The target is a Rieske (2Fe-2S) iron-sulfur domain protein from Haliscomenobacter.

Target sequence: MRQRYYFSTLDEIVEGQFTIRELGNRSVGATLLHGKPIVVLNFCPHAGAPICSGKITPKQILEASHELTLDPEHPVLRCPWHGWEFSLENGRTVFESRLRLAYLEFEINESSIFVWV

Starting minibinder sequence: DRQDLRERIMSLAMRLLHKEPKMTLDKALSILRKAFRKNPVFQAMSEGAFRKIVRGTVEEFRAEQRQ

Backbone model:
Amino acid sequence: MRQRYYFSTLDEIVEGQFTIRELGNRSVGATLLHGKPIVVLNFCPHAGAPICSGKITPKQILEASHELTLDPEHPVLRCPWHGWEFSLENGRTVFESRLRLAYLEFEINESSIFVWV
Amino acid sequence: DRQDLRERIMSLAMRLLHKEPKMTLDKALSILRKAFRKNPVFQAMSEGAFRKIVRGTVEEFRAEQRQ
């Protein structure tokens, strides 16, 4: 059975980093993606790292010439343990894998964020 | 900073290995040197530190492949 928990006020959420809260027995992170809130379980599906403590960064693009550029339109969340990167837009790894970030259902009521866990 | 660069190297190395699982350590090092050659933090990084990061990633990938 899922329960609704108060997470934070909306203005406590900033783009570029996660705000992390313990909701029941789960660790949960929230941030902004292109100005819109997203909420994920603070658990890396690769090895269980606290993924929301990782860095949000532009996706690295390795050209055929082996020149490296960054794509700020497609931010990724980089796991601090093994460097796995997950797209914040769909939660999938940047390489072929079935692993995904766990997005959580949330609602906003009078500038407060509530999360279903 | 140095932690951010370490993580970026690990991430890109892992991506190379997922695309080409039999890539040798030397090939990965060659590609990654070129990819990061203009990065000032990388320019200040010792060869030993760089190689250690890439070798560790290769070893992790290989261990997971044997699972």

Every structure and outcome here is a computational prediction, not a laboratory measurement.

## Mutant 1: position 11

The model says Ser11→Lys, in the binder's first helix, greatly weakens the interface. The serine hydrogen-bonds to target Glu85 and the backbone of target Gly83. Lysine might seem a natural partner for glutamate, but the mutant cannot be placed reliably on the target, perhaps because a long side chain does not fit.

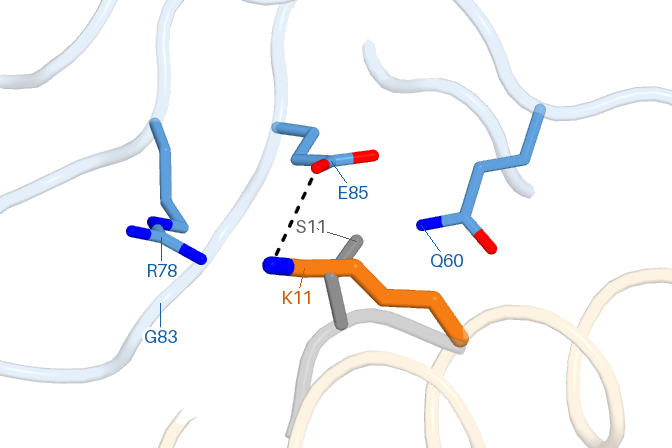
Ser11→Lys, with the old side chain in gray, the new one in orange, and target Gln60, Arg78, Gly83 and Glu85 in blue. The close-ups each come from a single predicted structure, whose polar contacts are dashed; the text follows the consensus of the predictions, so the two can differ.

## Mutant 2: positions 34 and 38

Predicted binding strength for Lys34→His + Lys38→His seems level with the running best, still the starting design. In helix 2, His34 keeps the contact with target His66 and trades a hydrogen bond to the target's Ser65 backbone for one to its Glu67. The binder's loop residue Lys38 only grazes that glutamate, so probably has little to lose. Neither replacement is kept.

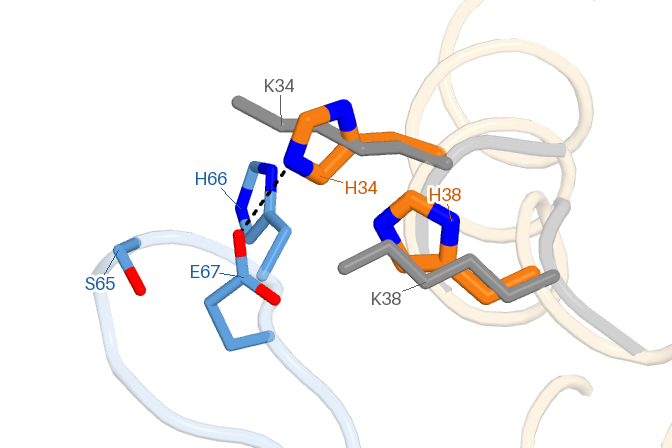
Lys34→His + Lys38→His beside target Ser65, His66 and Glu67.

## Mutant 3: positions 11 and 34

The Ser11→Ala + Lys34→His mutant shows essentially unchanged predicted binding and is set aside. His34 behaves as before, while Ala11 rests against target Gly83 and Glu85 without the serine's hydrogen bonds. Those bonds appear dispensable.

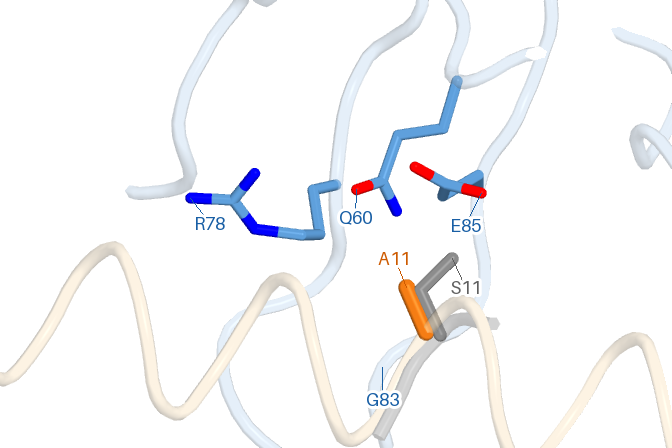
Ser11→Ala beside target Gln60, Arg78, Gly83 and Glu85.

## Mutant 4: positions 18 and 60

According to the model, His18→Phe + Glu60→Tyr weakens the interface. Phe18 keeps the contact with target Phe95 and adds target Trp84. In helix 4, Tyr60 lies against target His46 and His82, hydrogen-bonding to the former where glutamate bonds to the latter. These added contacts do not explain the loss, and either replacement could be responsible.

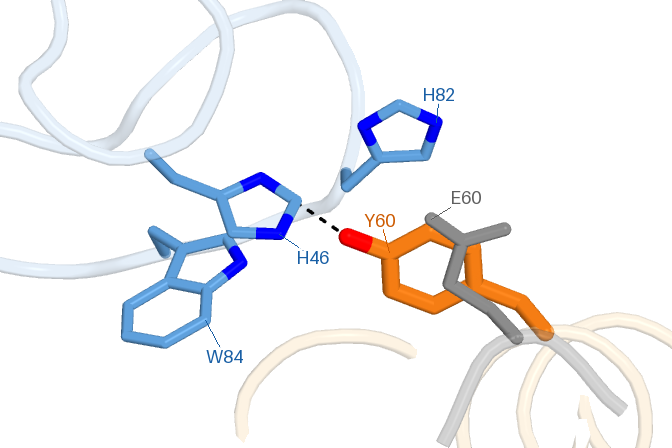
Glu60→Tyr beside target His46, His82 and Trp84.

## Mutant 5: position 11

Computed binding strength for Ser11→Leu is far lower than for the running best. Leucine cannot reproduce the serine's hydrogen bonds to target Gly83 and Glu85, and no trustworthy bound arrangement emerges. Since alanine is tolerated while lysine and leucine are not, size is the likely problem.

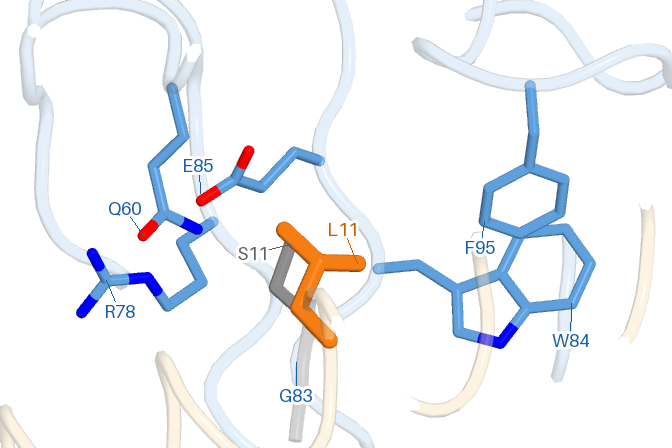
Ser11→Leu among target Arg78, Gly83, Trp84, Glu85 and Phe95.

## Mutant 6: position 8

The Arg8→Tyr mutant shows much poorer predicted binding. Arg8 holds target Gln60 through packing and hydrogen bonds, including one involving backbone. Tyrosine touches target Thr57 and Gln60 without those bonds, and binder Ser11 also loses its bond to target Gly83. A rigid ring seems a poor substitute for a flexible hydrogen-bond donor.

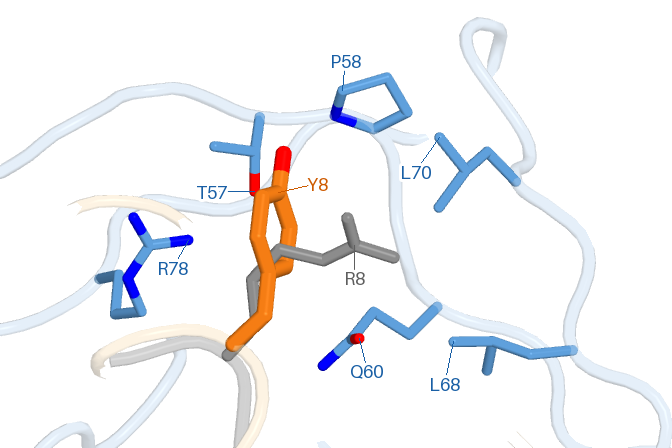
Arg8→Tyr near target Thr57, Gln60 and Arg78.

## Mutant 7: position 60

The model says Glu60→Tyr alone strengthens the interface, making this the running best. Tyrosine preserves the packing and hydrogen bond with target His82 and also reaches target His46, plausibly because a ring offers histidines a broad surface. The gain comes despite lost links from binder Ser11 to target Glu85 (the hydrogen bond) and from binder Met14 to target Phe95. It also points to Phe18 as the liability in mutant 4.

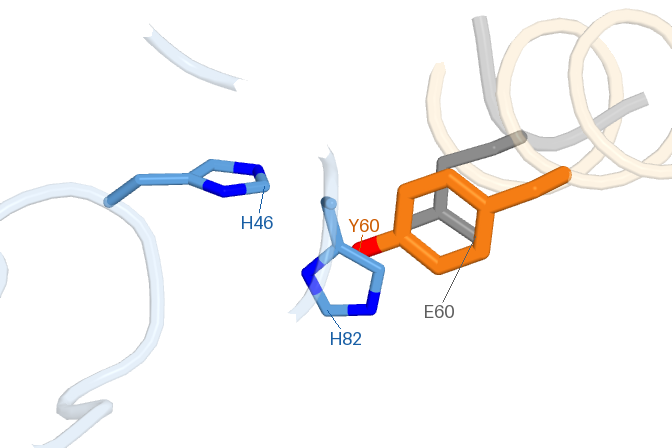
Glu60→Tyr beside target His46 and His82.

## Mutant 8: positions 11 and 15

Predicted binding strength for Ser11→Ala + Arg15→Tyr is higher than for the running best, and both replacements carry forward. Ala11 gives up its predecessor's hydrogen bond but stays against target Gly83 and Glu85. Position 15 loses a salt bridge to target Glu85 and a hydrogen bond to the target's Gln60 backbone, while its new ring covers target Val94 as well as Phe95. Burying this nonpolar surface may repay the lost polar bonds, though neither replacement is tested alone.

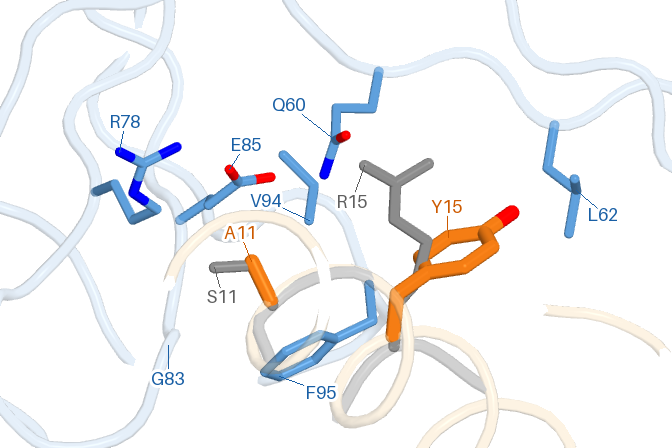
Ser11→Ala + Arg15→Tyr near target Gln60, Gly83, Glu85, Val94 and Phe95.

## Mutant 9: position 12

The Leu12→Tyr mutant shows far poorer modelled binding. Leu12 makes a hydrophobic contact with target Leu68, whereas tyrosine leaves the binder's placement uncertain. The larger, hydroxyl-bearing ring may not fit there.

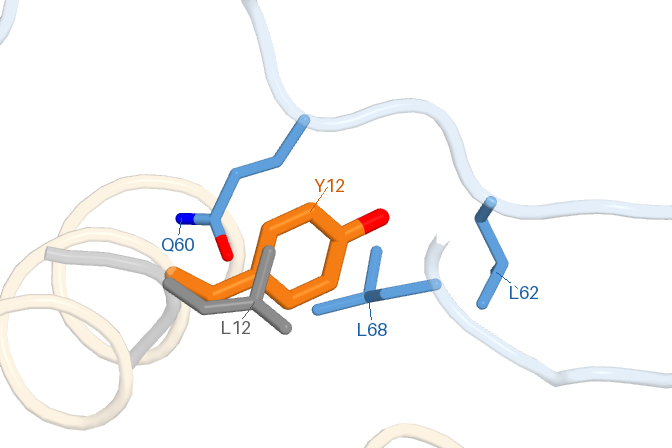
Leu12→Tyr beside target Gln60, Leu62 and Leu68.

## Mutant 10: positions 60 and 64

In the model, Tyr60→Gln + Glu64→Trp weakens the interface. Gln60 still touches target His82 but not His46, and Trp64 lies against target His46 and Trp84. Both positions lose their hydrogen bonds to the histidines, which the extra packing apparently cannot offset. Their separate effects are unknown.

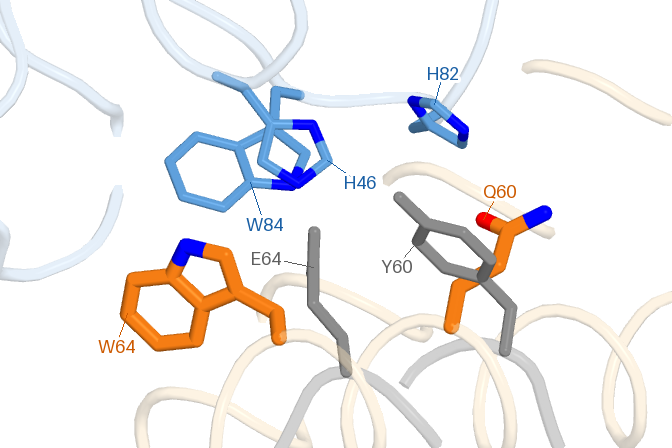
Tyr60→Gln + Glu64→Trp beside target His46, His82 and Trp84.

## Mutant 11: position 8

Binding strength for Arg8→His is predicted to fall far below the running best. Histidine hydrogen-bonds to target Gln60 and Arg78, but lacks arginine's backbone bond and packing with that glutamine. Binder Ala35 also leaves target Leu68. As with tyrosine, a ring may lack the necessary reach and flexibility.

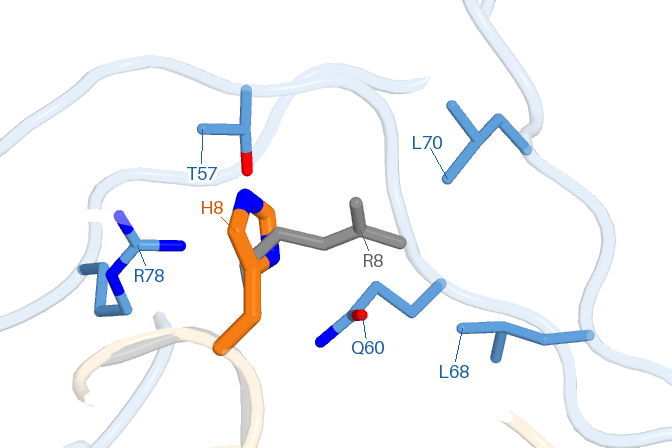
Arg8→His near target Thr57, Gln60 and Arg78.

## Mutant 12: positions 11 and 18

The Ala11→Ser + His18→Phe mutant shows much poorer computed binding. Serine regains its hydrogen bonds to target Gly83 and Glu85, and Phe18 adds target Glu96 to the existing Trp84 and Phe95 contacts. Elsewhere some contacts form, but binder Met10, Tyr15 and Ala35 part from target Gly83, Val94 and Leu68, respectively. Earlier mutants cast suspicion on Phe18, although this pair does not isolate it.

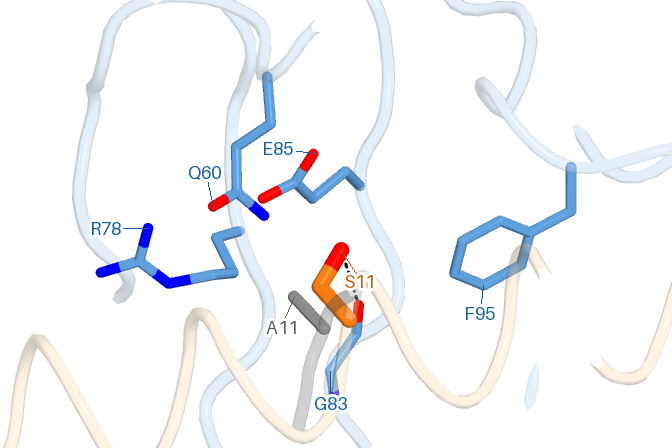
Ala11→Ser among target Gln60, Arg78, Gly83, Glu85 and Phe95.

## Mutant 13: position 18

The model says His18→Tyr sharply weakens the interface. Both rings lie against target Trp84 and Phe95, and the only contact lost is between binder Met10 and target Gly83. That hardly explains so large a drop, but every mutant with a bigger ring here has fared worse.

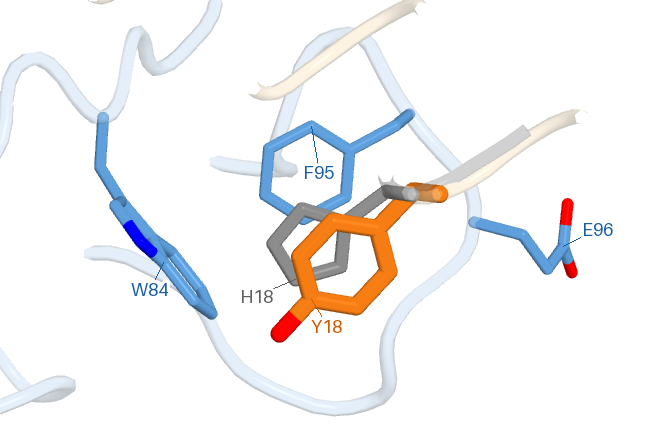
His18→Tyr beside target Trp84, Phe95 and Glu96.

## Mutant 14: positions 14 and 38

Modelled binding strength for Met14→Val + Lys38→His is higher than for the running best, and both replacements are kept. Methionine only brushes target His82, Gly83, Trp84 and Phe95, whereas compact valine settles against that phenylalanine. His38 gives up the salt bridge that lysine makes to target Glu67 in this background. Steadier hydrophobic packing is a plausible explanation, but valine is not tested alone.

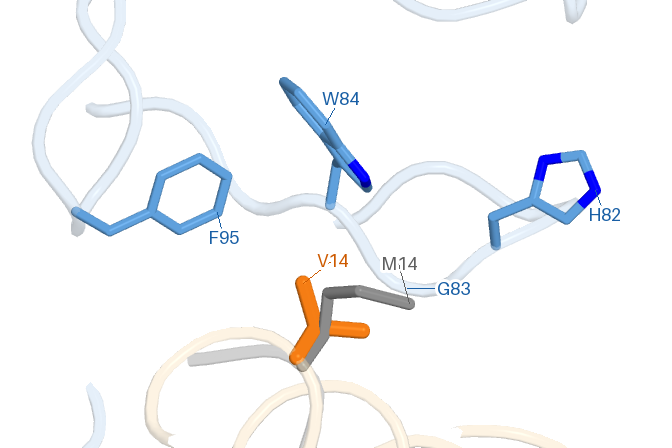
Met14→Val near target His82, Gly83, Trp84 and Phe95.

## Mutant 15: position 35

The Ala35→Trp mutant shows far poorer predicted binding. Alanine sits against target Leu68, which tryptophan scarcely contacts. Binder Asp4 loses its packing with target Lys55, and binder Arg8 its packing and backbone bond with target Gln60. Bulk in helix 2 may therefore shift helix 1 out of place.

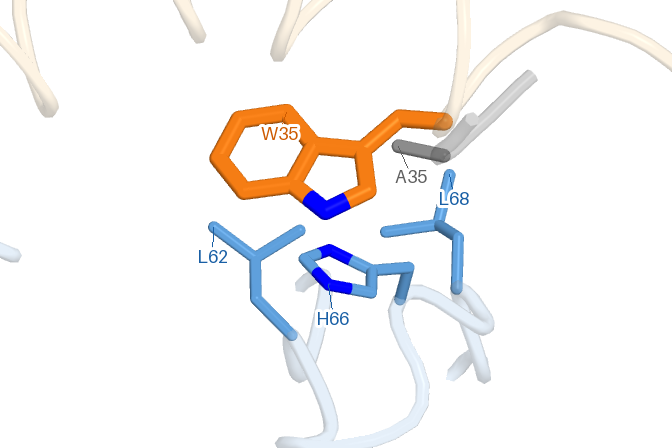
Ala35→Trp beside target Leu62, His66 and Leu68.

## Mutant 16: positions 35 and 37

The model finds that Ala35→Ile + Arg37→Pro weakens the interface. Isoleucine reaches target Leu62 as well as Leu68, but proline removes a salt bridge to target Glu67, and binder Arg8 again loosens its hold on target Gln60. Crowding, the lost charge pair or a stiffer loop could each contribute.

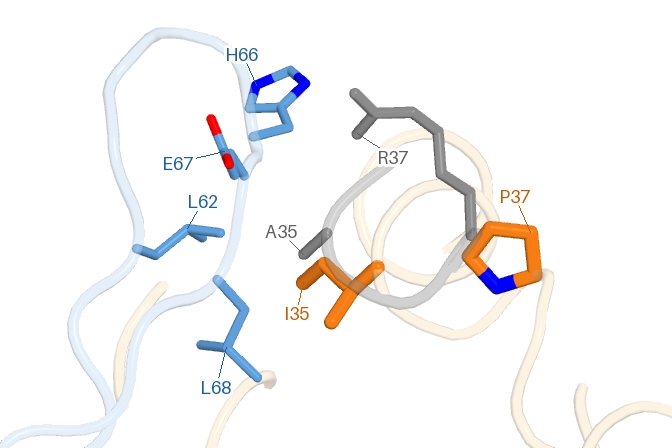
Ala35→Ile + Arg37→Pro near target Leu62, His66, Glu67 and Leu68.

## Mutant 17: position 60

Predicted binding strength for Tyr60→Phe seems level with the running best, so tyrosine stays. Phenylalanine loses the hydrogen bond to target His82 but still lies against it, suggesting that the ring matters more than the hydroxyl.

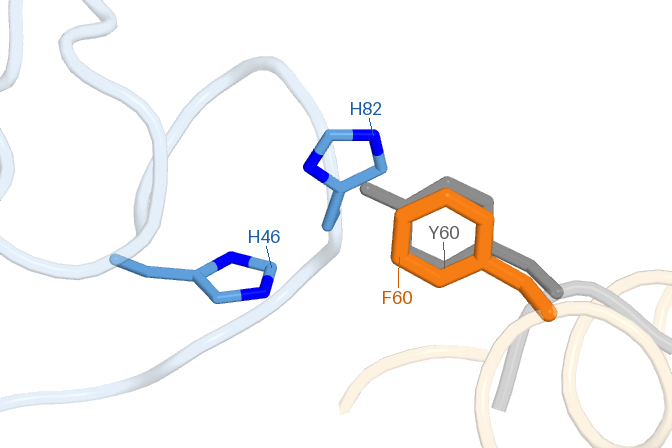
Tyr60→Phe beside target His46 and His82.

## Mutant 18: position 4

The Asp4→Glu mutant shows about the same computed binding and is not adopted. Both acids form salt bridges with target Lys55 and Arg78, whose flexible side chains can probably accommodate the extra length.

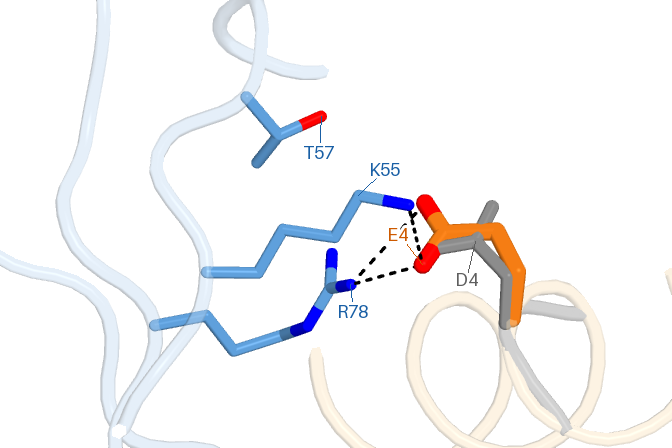
Asp4→Glu beside target Lys55, Thr57 and Arg78.

## What the predictions favor

The best design is mutant 14, which carries Ser11→Ala + Met14→Val + Arg15→Tyr + Lys38→His + Glu60→Tyr. It is predicted to bind far better than the starting design, with a confidently modelled interface.

Final sequence: DRQDLRERIMALAVYLLHKEPKMTLDKALSILRKAFRHNPVFQAMSEGAFRKIVRGTVEYFRAEQRQ

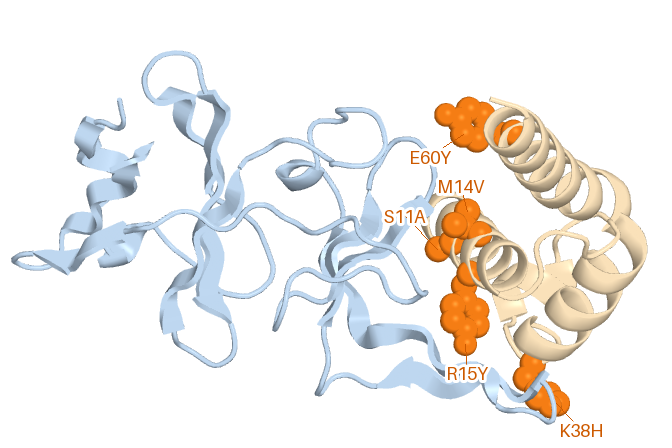
The final complex, with the target in pale blue, the binder in pale orange and the side chains that differ from the start as orange spheres.

Helix 1 carries most of the interface. The predictions favor acids at binder position 4, facing target Lys55 and Arg78, and arginine at 8 for target Gln60; the unvaried binder Glu7 also pairs with target Arg78. Binder position 11 should stay small, and Leu12 suits the target's Leu62 and Leu68. Binder Val14, Tyr15 and His18 together cover the target's nonpolar Trp84, Val94 and Phe95.

Beyond that helix, the favored binder keeps a small Ala35 against target Leu68 and Arg37 paired with target Glu67, while positions 34 and 38 tolerate histidine. An aromatic ring at binder position 60 suits target His82, with binder Glu64 hydrogen-bonding to target His46.

The predictions argue against rings at binder position 8, bulk at 11 or 35, tyrosine at 12 and larger aromatics at 18. Extra contacts from a bigger side chain are no guarantee of improvement, especially when they unsettle contacts elsewhere.